Changing a nanobody against glucose-6-phosphate isomerase

The target, glucose-6-phosphate isomerase: MADSARRYGLDMAIHHQPLGFSYGEDVTGPMPEIRRLDQIRASLRDPHCDGPQEVYAIAMDVARMQDRETLQKRMLLFGVVTYAAGRLGEEPIRSQGHVHRISQHSGWSPPELYEIWQGSAIIYMQEYVEDDPGRCFAVIAGPGEKVLVPPGWGHATISANPEVPLTFGAWCDREYGFEYEAVRAHKGLAWYPLLQDKHVVWQHNPRYVPGRLQAVTPREYTEFGITPAPIYQQFIDDPARFQFISRPDKTAELWCNFHP

The starting nanobody, numbered sequentially: QVQLQESGGGLVQAGDSLRLSCTTSGSTFGAFSFGWFRQAPGEEREFGASINPRGRTKYADSVKGRFTISRDNAKNTVYLQMNSLKAEDTAVYYCAAGGGLFTVAEKNYRYWGQGTQVTVSS

Predicted structure:
């Protein structure tokens, strides 16, 4: 299979047995951080389910060597994540769900911009991780498509096709941090994804008040200057383009009216 | 960069009403969540009320039904209407602001005012 990362502007390879990454000569990144099934059970609808023991691998702070100084000065960080194929009992492979911790340099819970490289994703997001979650969205995205998670929203990434791995890259704030406490207090987010005959269907989590879930496809984020090109290439072409990720305070009025 | 200024504190009698104001500097008012916190002498600061950009509110149980938080985006001002005041409401009241989160947790508010004293005499 052709290496999806190179199509998206980074000379690196994605591995699935075992889950991980290897980097070309001009790219550096960390050793993979592996999320094992037992580490995420508390967030699952069935904590005792069977599934792959290595669920997903994360490399935070992947960059071309020549970009590292600029990324540090702009407080940006690029992450690459790959999910195993398969399922978690009745659920698709997914992350636990979290809210971003307040970044000290901006005073905001930073947004995150996803780009799908391989597989089919649902980026689930909800306005609040509280009893009343506000608006809830399932944004369905395939390769090349981009999804923006706004400041402060609770979110999780879901592999919508269990037959293939899910791989994506993301622009993040360099002072990233994840808050899981409210999500775990509700035993997840407001909606649980379930696999039925290759389709994701949704079950409401009763620890949240009843509401609606909207399924949508990604929109264009032209108000943030985002184009169809790979998001790492867009940074190479104009490093300032993603300043809204690390300085969401500078685009505060765009967040007031944000919709997925 | 964001500065918060509380006003409206003072001395009142139990049962009276008082309205606090918190004015912000800057054009980003509409994107912030705001909170009112209070600190009685010798006690830890505690949550009172919060309001988010869409007007959604939260209240501590001790003030629910008596206090109302509101915001006027045109004036860059957040209000706390305090009715049926009790001696136990005596405290310094702080306005706080944070971006992107709607929360009762003090740690999630980046910007703080200097506080205004409210004293409720019996």
């Amino acid at each position: 299979m052709a290496d999806s990362a190179r199509r998206y502007g980074l000379d690196m390879a994605i591995h699935h047995q075992p889950l991980g990454f290897s980097y070309g000569e001009d790219v550096t990144g960390p050793m993979p951080e592996i999320r094992r099934l037992d580490q995420i059970r508390a967030s699952l609808r069935d904590p005792h389910c069977d599934g792959p023991q290595e669920v997903y691998a994360i490399a935070m702070d992947v960059a071309r060597m020549q970009d590292r100084e600029t990324l540090q000065k702009r407080m940006l960080l690029f992450g690459v994540v790959t999910y195993a194929a398969g399922r978690l009992g009745e659920e698709p492979i997914r992350s636990q769900g979290h809210v971003h911790r307040i970044s000290q340099h901006s005073g905001w819970s930073p947004p995150e911009l996803y780009e799908i490289w391989q597989g089919s994703a649902i980026i689930y997001m909800q306005e609040y991780v509280e009893d009343d979650p506000g608006r809830c969205f399932a944004v369905i995205a395939g390769p090349g498509e981009k999804v923006l998670v706004p400041p402060g929203w609770g979110h999780a990434t879901i592999s919508a096709n269990p037959e293939v791995p899910l791989t994506f890259g993301a622009w993040c704030d360099r002072e990233y941090g994840f808050e899981y406490e409210a999500v775990r207090a509700h035993k997840g987010l407001a909606w649980y994804p379930l696999l039925q005959d290759k389709h994701v269907v949704w079950q409401h989590n009763p620890r949240y008040v009843p509401g609606r879930l909207q399924a949508v496809t990604p929109r264009e984020y032209t108000e943030f200057g985002i184009t169809p090109a790979p998001i790492y290439q867009q940074f190479i072409d104009d490093p300032a383009r993603f300043q809204f990720i690390s300085r969401p305070d500078k685009t505060a009025e765009l967040w007031c009216n944000f919709h997925p | 960069q964001v500065q918060l200024q509380e006003s409206g504190g003072g001395l009142v009698q139990a049962g009276d009403s008082l309205r606090l104001s918190c004015t912000t500097s800057g054009s980003t008012f509409g994107a912030f969540s705001f909170g009112w916190f209070r600190q009685a002498p010798g006690e830890e600061r505690e949550f009172g009320a919060s309001i988010n950009p869409r007007g959604r509110t939260k209240y501590a149980d001790s003030v629910k039904g008596r206090f109302t938080i509101s915001r006027d985006n045109a004036k860059n001002t957040v209000y706390l209407q305090m009715n049926s005041l009790k001696a136990e409401d005596t405290a310094v009241y702080y306005c706080a602001a944070g971006g992107g989160l709607f929360t009762v947790a003090e740690k999630n508010y980046r910007y703080w005012g200097q506080g205004t004293q409210v004293t409720v005499s019996s």

Every structure and binding effect described here is a computational prediction, not a measurement.

For Arg54Pro + Leu101Phe, the model expected binding to fall. In CDR2, Arg54 had formed a salt bridge with target Glu127, which proline cannot make. In CDR3, Leu101 had rested against target Ile102 and Gly152. The mutant could not be placed reliably, and the starting design remained the current lead.

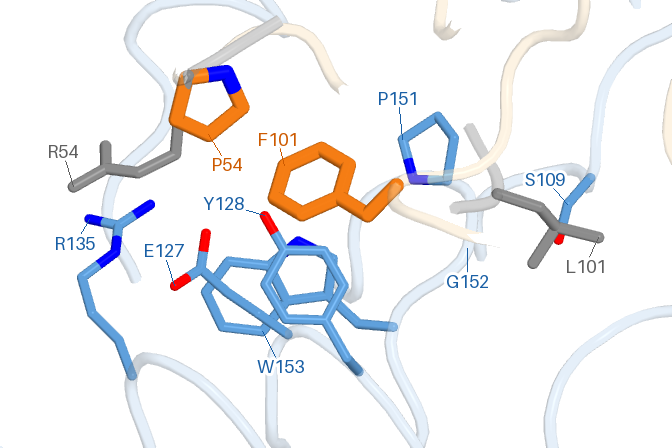
Arg54Pro + Leu101Phe laid onto the earlier pose near target Glu127, Arg135 and Gly152, with old side chains gray, new ones orange and target residues blue. These views use one predicted model apiece and draw its polar contacts as dashes; only those that persist from model to model count as bonds in the text.

Carrying Arg54Lys + Phe102Arg, the binder had a weaker predicted interaction than the current lead, with no dependable pose. Lysine preserved the charge facing target Glu127, but CDR3 lost the ring that had lain against target Tyr128, possibly a poor place for a charged group.

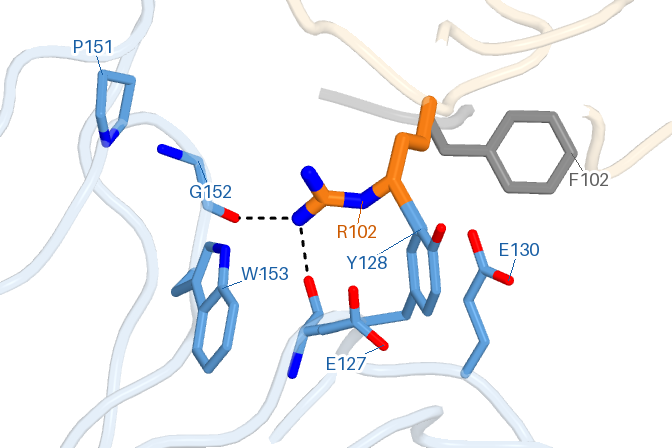
Phe102Arg near target Glu127, Tyr128 and Glu130.

With Gly30Arg + Phe102Tyr, the binder was predicted to bind more tightly, and it became the current lead. In CDR1, Gly30 had only grazed target Cys256, whereas arginine formed a salt bridge with target Glu253, a plausible source of the gain. Tyr102 merely brushed target Tyr128 and Glu130. Binder Leu101 shifted from target Ile102 to Tyr128, and binder Gly100 lost its backbone hydrogen bond to target Gly152.

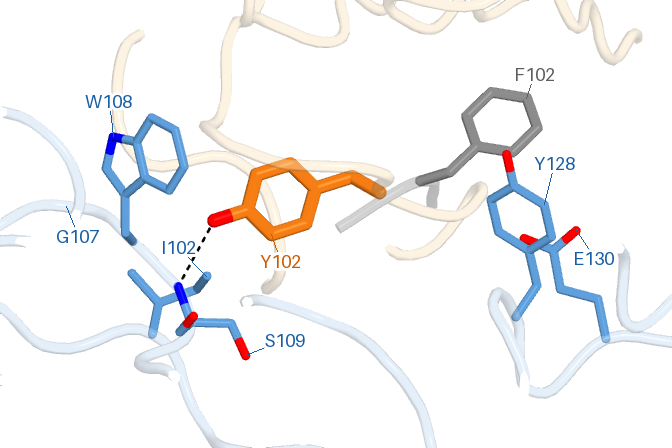
Phe102Tyr near target Tyr128 and Glu130.

The binder with Thr28Ser + Gly99Arg + Thr103Val fell far short of the current lead in predicted binding, and its position was uncertain. Thr28 had leaned on target Ala252, while Thr103 had no lasting contact. Gly99 had skimmed target Gly107 and Trp108, where arginine may have lacked room.

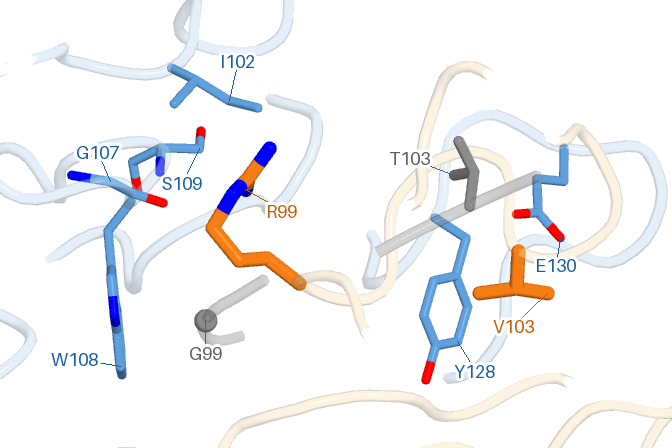
Gly99Arg + Thr103Val near target Gly107, Trp108 and Tyr128.

Put simply, Ala31Gln + Phe32Tyr made the modelled binder stick less tightly. In CDR1, Ala31 had sat against target Ala252, and Phe32 had lightly touched target Trp108. Both replacements were larger and more polar, perhaps unsuited to these nonpolar neighbours, but no reliable pose emerged to show it.

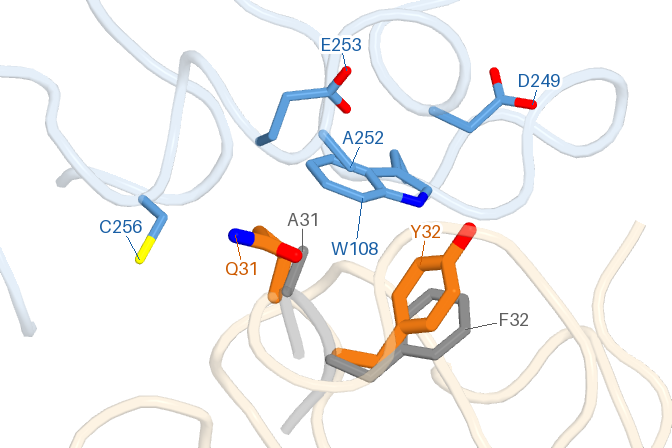
Ala31Gln + Phe32Tyr near target Trp108 and Ala252.

For Asn52Gly + Gly99Ser + Leu101Ile, predicted affinity dropped sharply, leaving no trustworthy pose. Glycine removed the side chain of Asn52, a hydrogen-bond partner of target Tyr128. Serine added bulk beside target Trp108, and isoleucine reshaped a side chain that had rested on target Glu127 and Tyr128. Any of these could have been responsible.

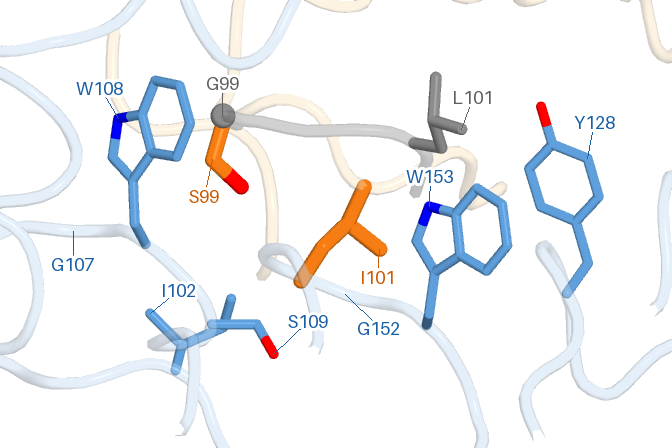
Gly99Ser + Leu101Ile near target Gly107, Trp108 and Tyr128.

For Ala31Leu + Arg54Tyr + Arg110Phe, the model expected a steep fall in binding and could not settle on a pose. Tyrosine could not reproduce the salt bridge from Arg54 to target Glu127. CDR3's Arg110 had hydrogen-bonded to the backbone of target Gln104, and phenylalanine's ring has no donor. Leucine may also have crowded target Ala252.

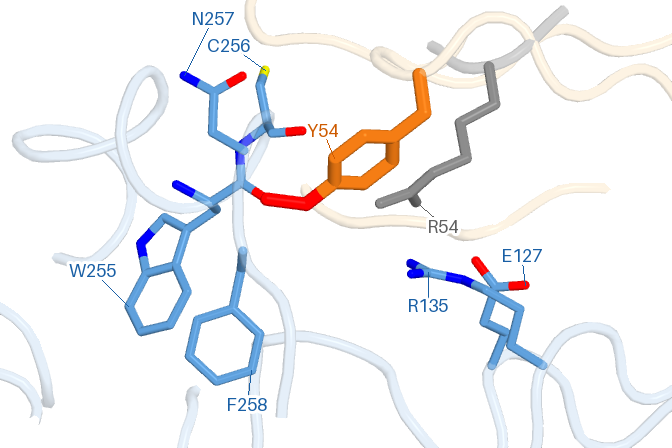
Arg54Tyr near target Glu127 and Arg135.

Carrying Arg56Gln + Leu101Phe + Arg110Ser, the binder had a much weaker computed interaction and no clear placement. CDR2's Arg56 had lain against target Tyr128 and formed salt bridges with target Glu130 and Asp132, so neutral glutamine probably suited this acidic patch poorly. The mutant also replaced Leu101 beside target Tyr128 and shortened the side chain that had reached target Gln104.

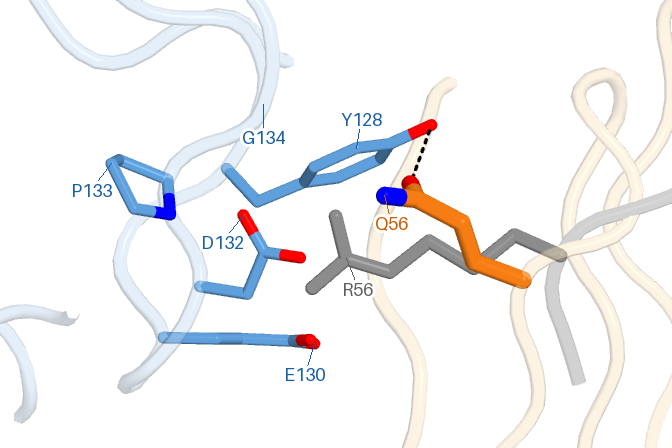
Arg56Gln near target Tyr128, Glu130 and Asp132.

With Gly100Met + Asn108Asp, both in CDR3, the binder was expected to bind more tightly, and it became the current lead. Gly100 had scarcely reached target Trp108, but methionine settled against it, as suits a flexible nonpolar chain beside an aromatic ring. Asp108 sat more closely against target Ile102 than asparagine had. Binder Arg30 gained contacts with target Cys256 and Asn257, and binder Leu101 traded target Tyr128 for Ser109. Better packing probably helped, though neither change was tested alone.

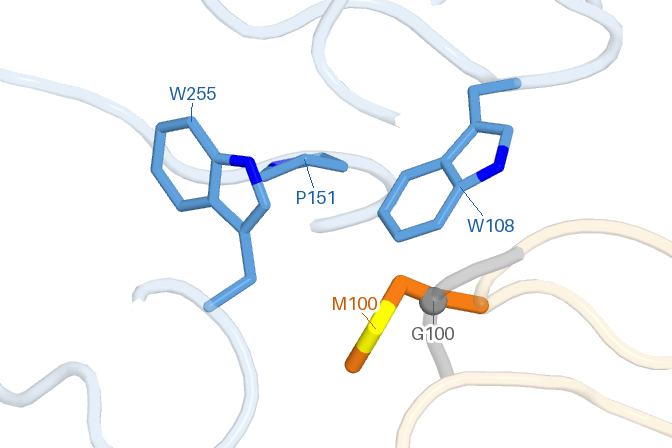
Gly100Met near target Trp108 and Trp255.

The binder with Tyr102Leu + Arg110His underperformed the current lead in the prediction. By then Tyr102 lay against target Tyr128 and hydrogen-bonded to Glu130, whereas leucine only grazed Glu130. Arg110 had hydrogen-bonded to the backbone of target His105 and Ser106, but the shorter histidine kept only a contact with Gly107. These losses apparently outweighed a new contact between binder Met100 and target Trp255.

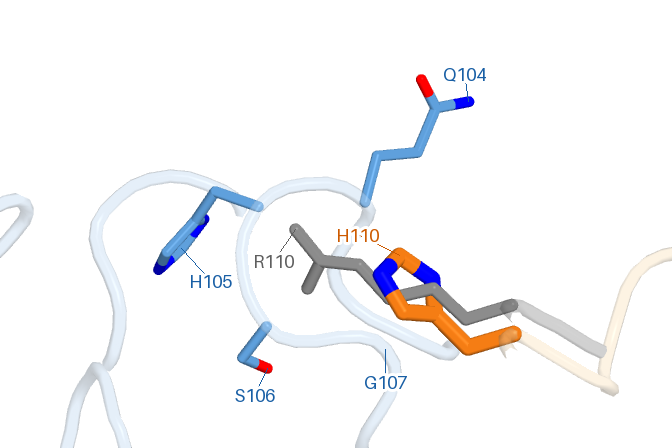
Arg110His near target His105, Ser106 and Gly107.

Asn52Ser + Tyr102Leu + Ala105Lys made the modelled binder stick more tightly, and this mutant became the current lead. Ser52 kept the hydrogen bond to target Tyr128 and also nestled against it, as did Leu102. In CDR3, Ala105 had made no lasting contact, but lysine reached target Glu179 to form a salt bridge. Binder Met100 gained target Trp255, while binder Arg56 lost its bridge to target Glu130 and binder Phe32 loosened from target Trp108. Because Tyr102Leu appeared in both this mutant and the previous one, the earlier loss may have come from Arg110His, though the other changes here could have compensated for leucine.

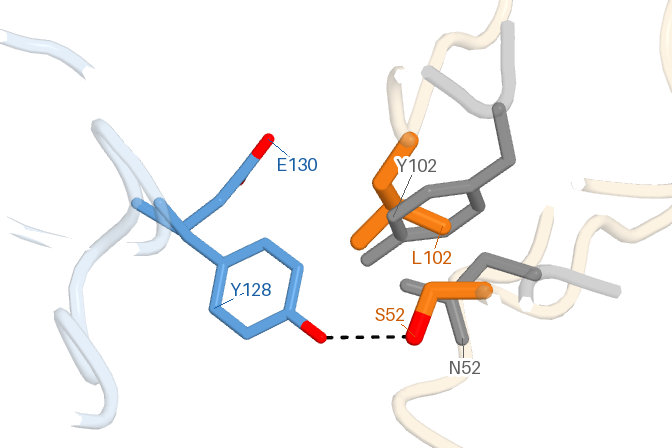
Asn52Ser + Tyr102Leu near target Tyr128 and Glu130.

For Phe32Tyr + Leu101Tyr, predicted affinity fell steeply. Tyr32 made fuller contact with target Trp108 than phenylalanine had. However, Leu101 had fitted against target Ile102, Ser109 and Gly152, and tyrosine retained only Ile102. The bridge from binder Lys105 to target Glu179 also disappeared, suggesting that the bulkier ring disturbed CDR3.

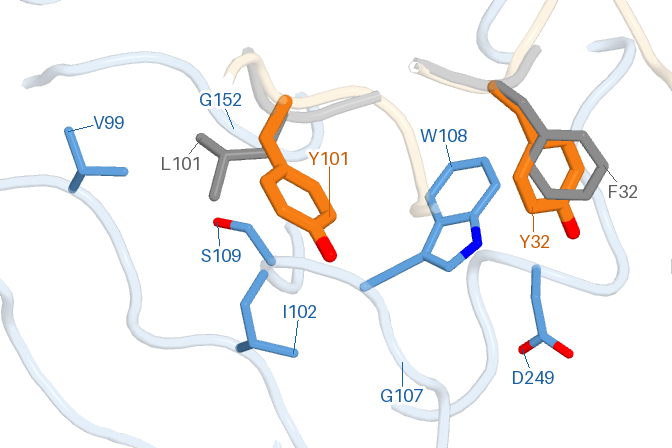
Phe32Tyr + Leu101Tyr near target Ile102, Trp108, Ser109 and Gly152.

For Ser52Ile + Met100Gly + Asp108Asn, the model expected binding to fall greatly and found no convincing pose. The mutant undid the earlier pair of changes facing target Trp108, Trp255 and Ile102. Isoleucine also lacked the hydroxyl that let Ser52 hydrogen-bond to target Tyr128.

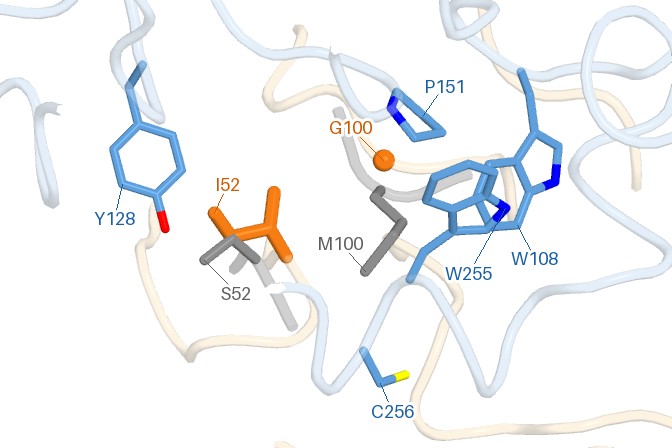
Ser52Ile + Met100Gly near target Trp108, Tyr128 and Trp255.

Carrying Phe34Tyr + Leu101Tyr, the binder had a far weaker predicted interaction and could not be placed reliably. CDR1's Phe34 had no regular target contact, so contacts cannot explain any effect there. Tyrosine at 101 may again have fitted poorly among target Ile102, Ser109 and Gly152.

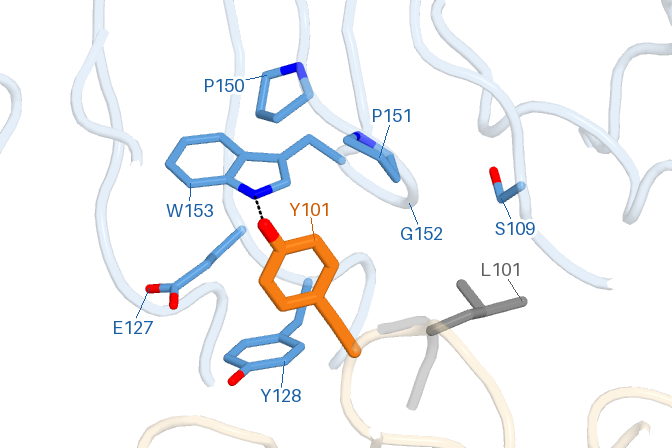
Leu101Tyr near target Ser109, Tyr128 and Gly152.

The best design overall carried Gly30Arg + Asn52Ser + Gly100Met + Phe102Leu + Ala105Lys + Asn108Asp. It was predicted to bind far better than the start, with moderate confidence in its interface.

Its sequence: QVQLQESGGGLVQAGDSLRLSCTTSGSTFRAFSFGWFRQAPGEEREFGASISPRGRTKYADSVKGRFTISRDNAKNTVYLQMNSLKAEDTAVYYCAAGGMLLTVKEKDYRYWGQGTQVTVSS

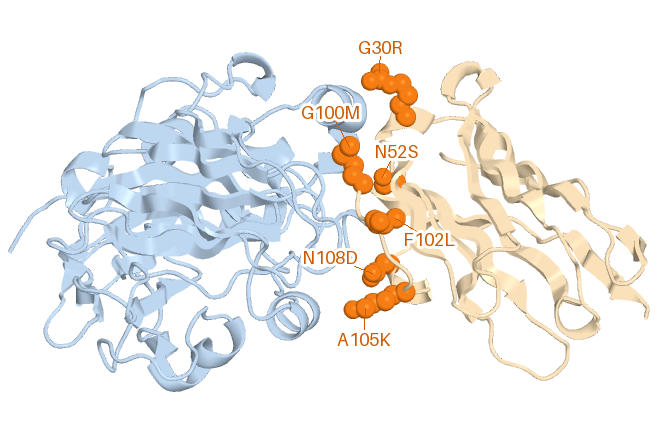
The final complex, with the target pale blue, the binder pale orange and the changed side chains as orange spheres.

Against this target, the predictions favor positive binder side chains facing acidic target residues: Arg54 at Glu127, Arg56 at Asp132, Lys58 at Glu130 and Lys105 at Glu179. They favor flexible nonpolar groups in CDR3, with Met100 against target Trp108 and Trp255, Leu101 against target Ile102, Ser109 and Gly152, and Leu102 against target Tyr128. Binder position 52 appears to need a small hydrogen-bonding group, and 110 an arginine that reaches the target backbone. Binder Asp108 rested on target Ile102, and binder Arg30 ended against target Cys256 without its earlier salt bridge.

The predictions argue against enlarging binder Ala31 or Gly99, adding a hydroxyl to Phe32, putting a ring or isoleucine at 101, or replacing the arginines at 54, 56 and 110. Because every mutant combined changes, each single-position preference remains an inference.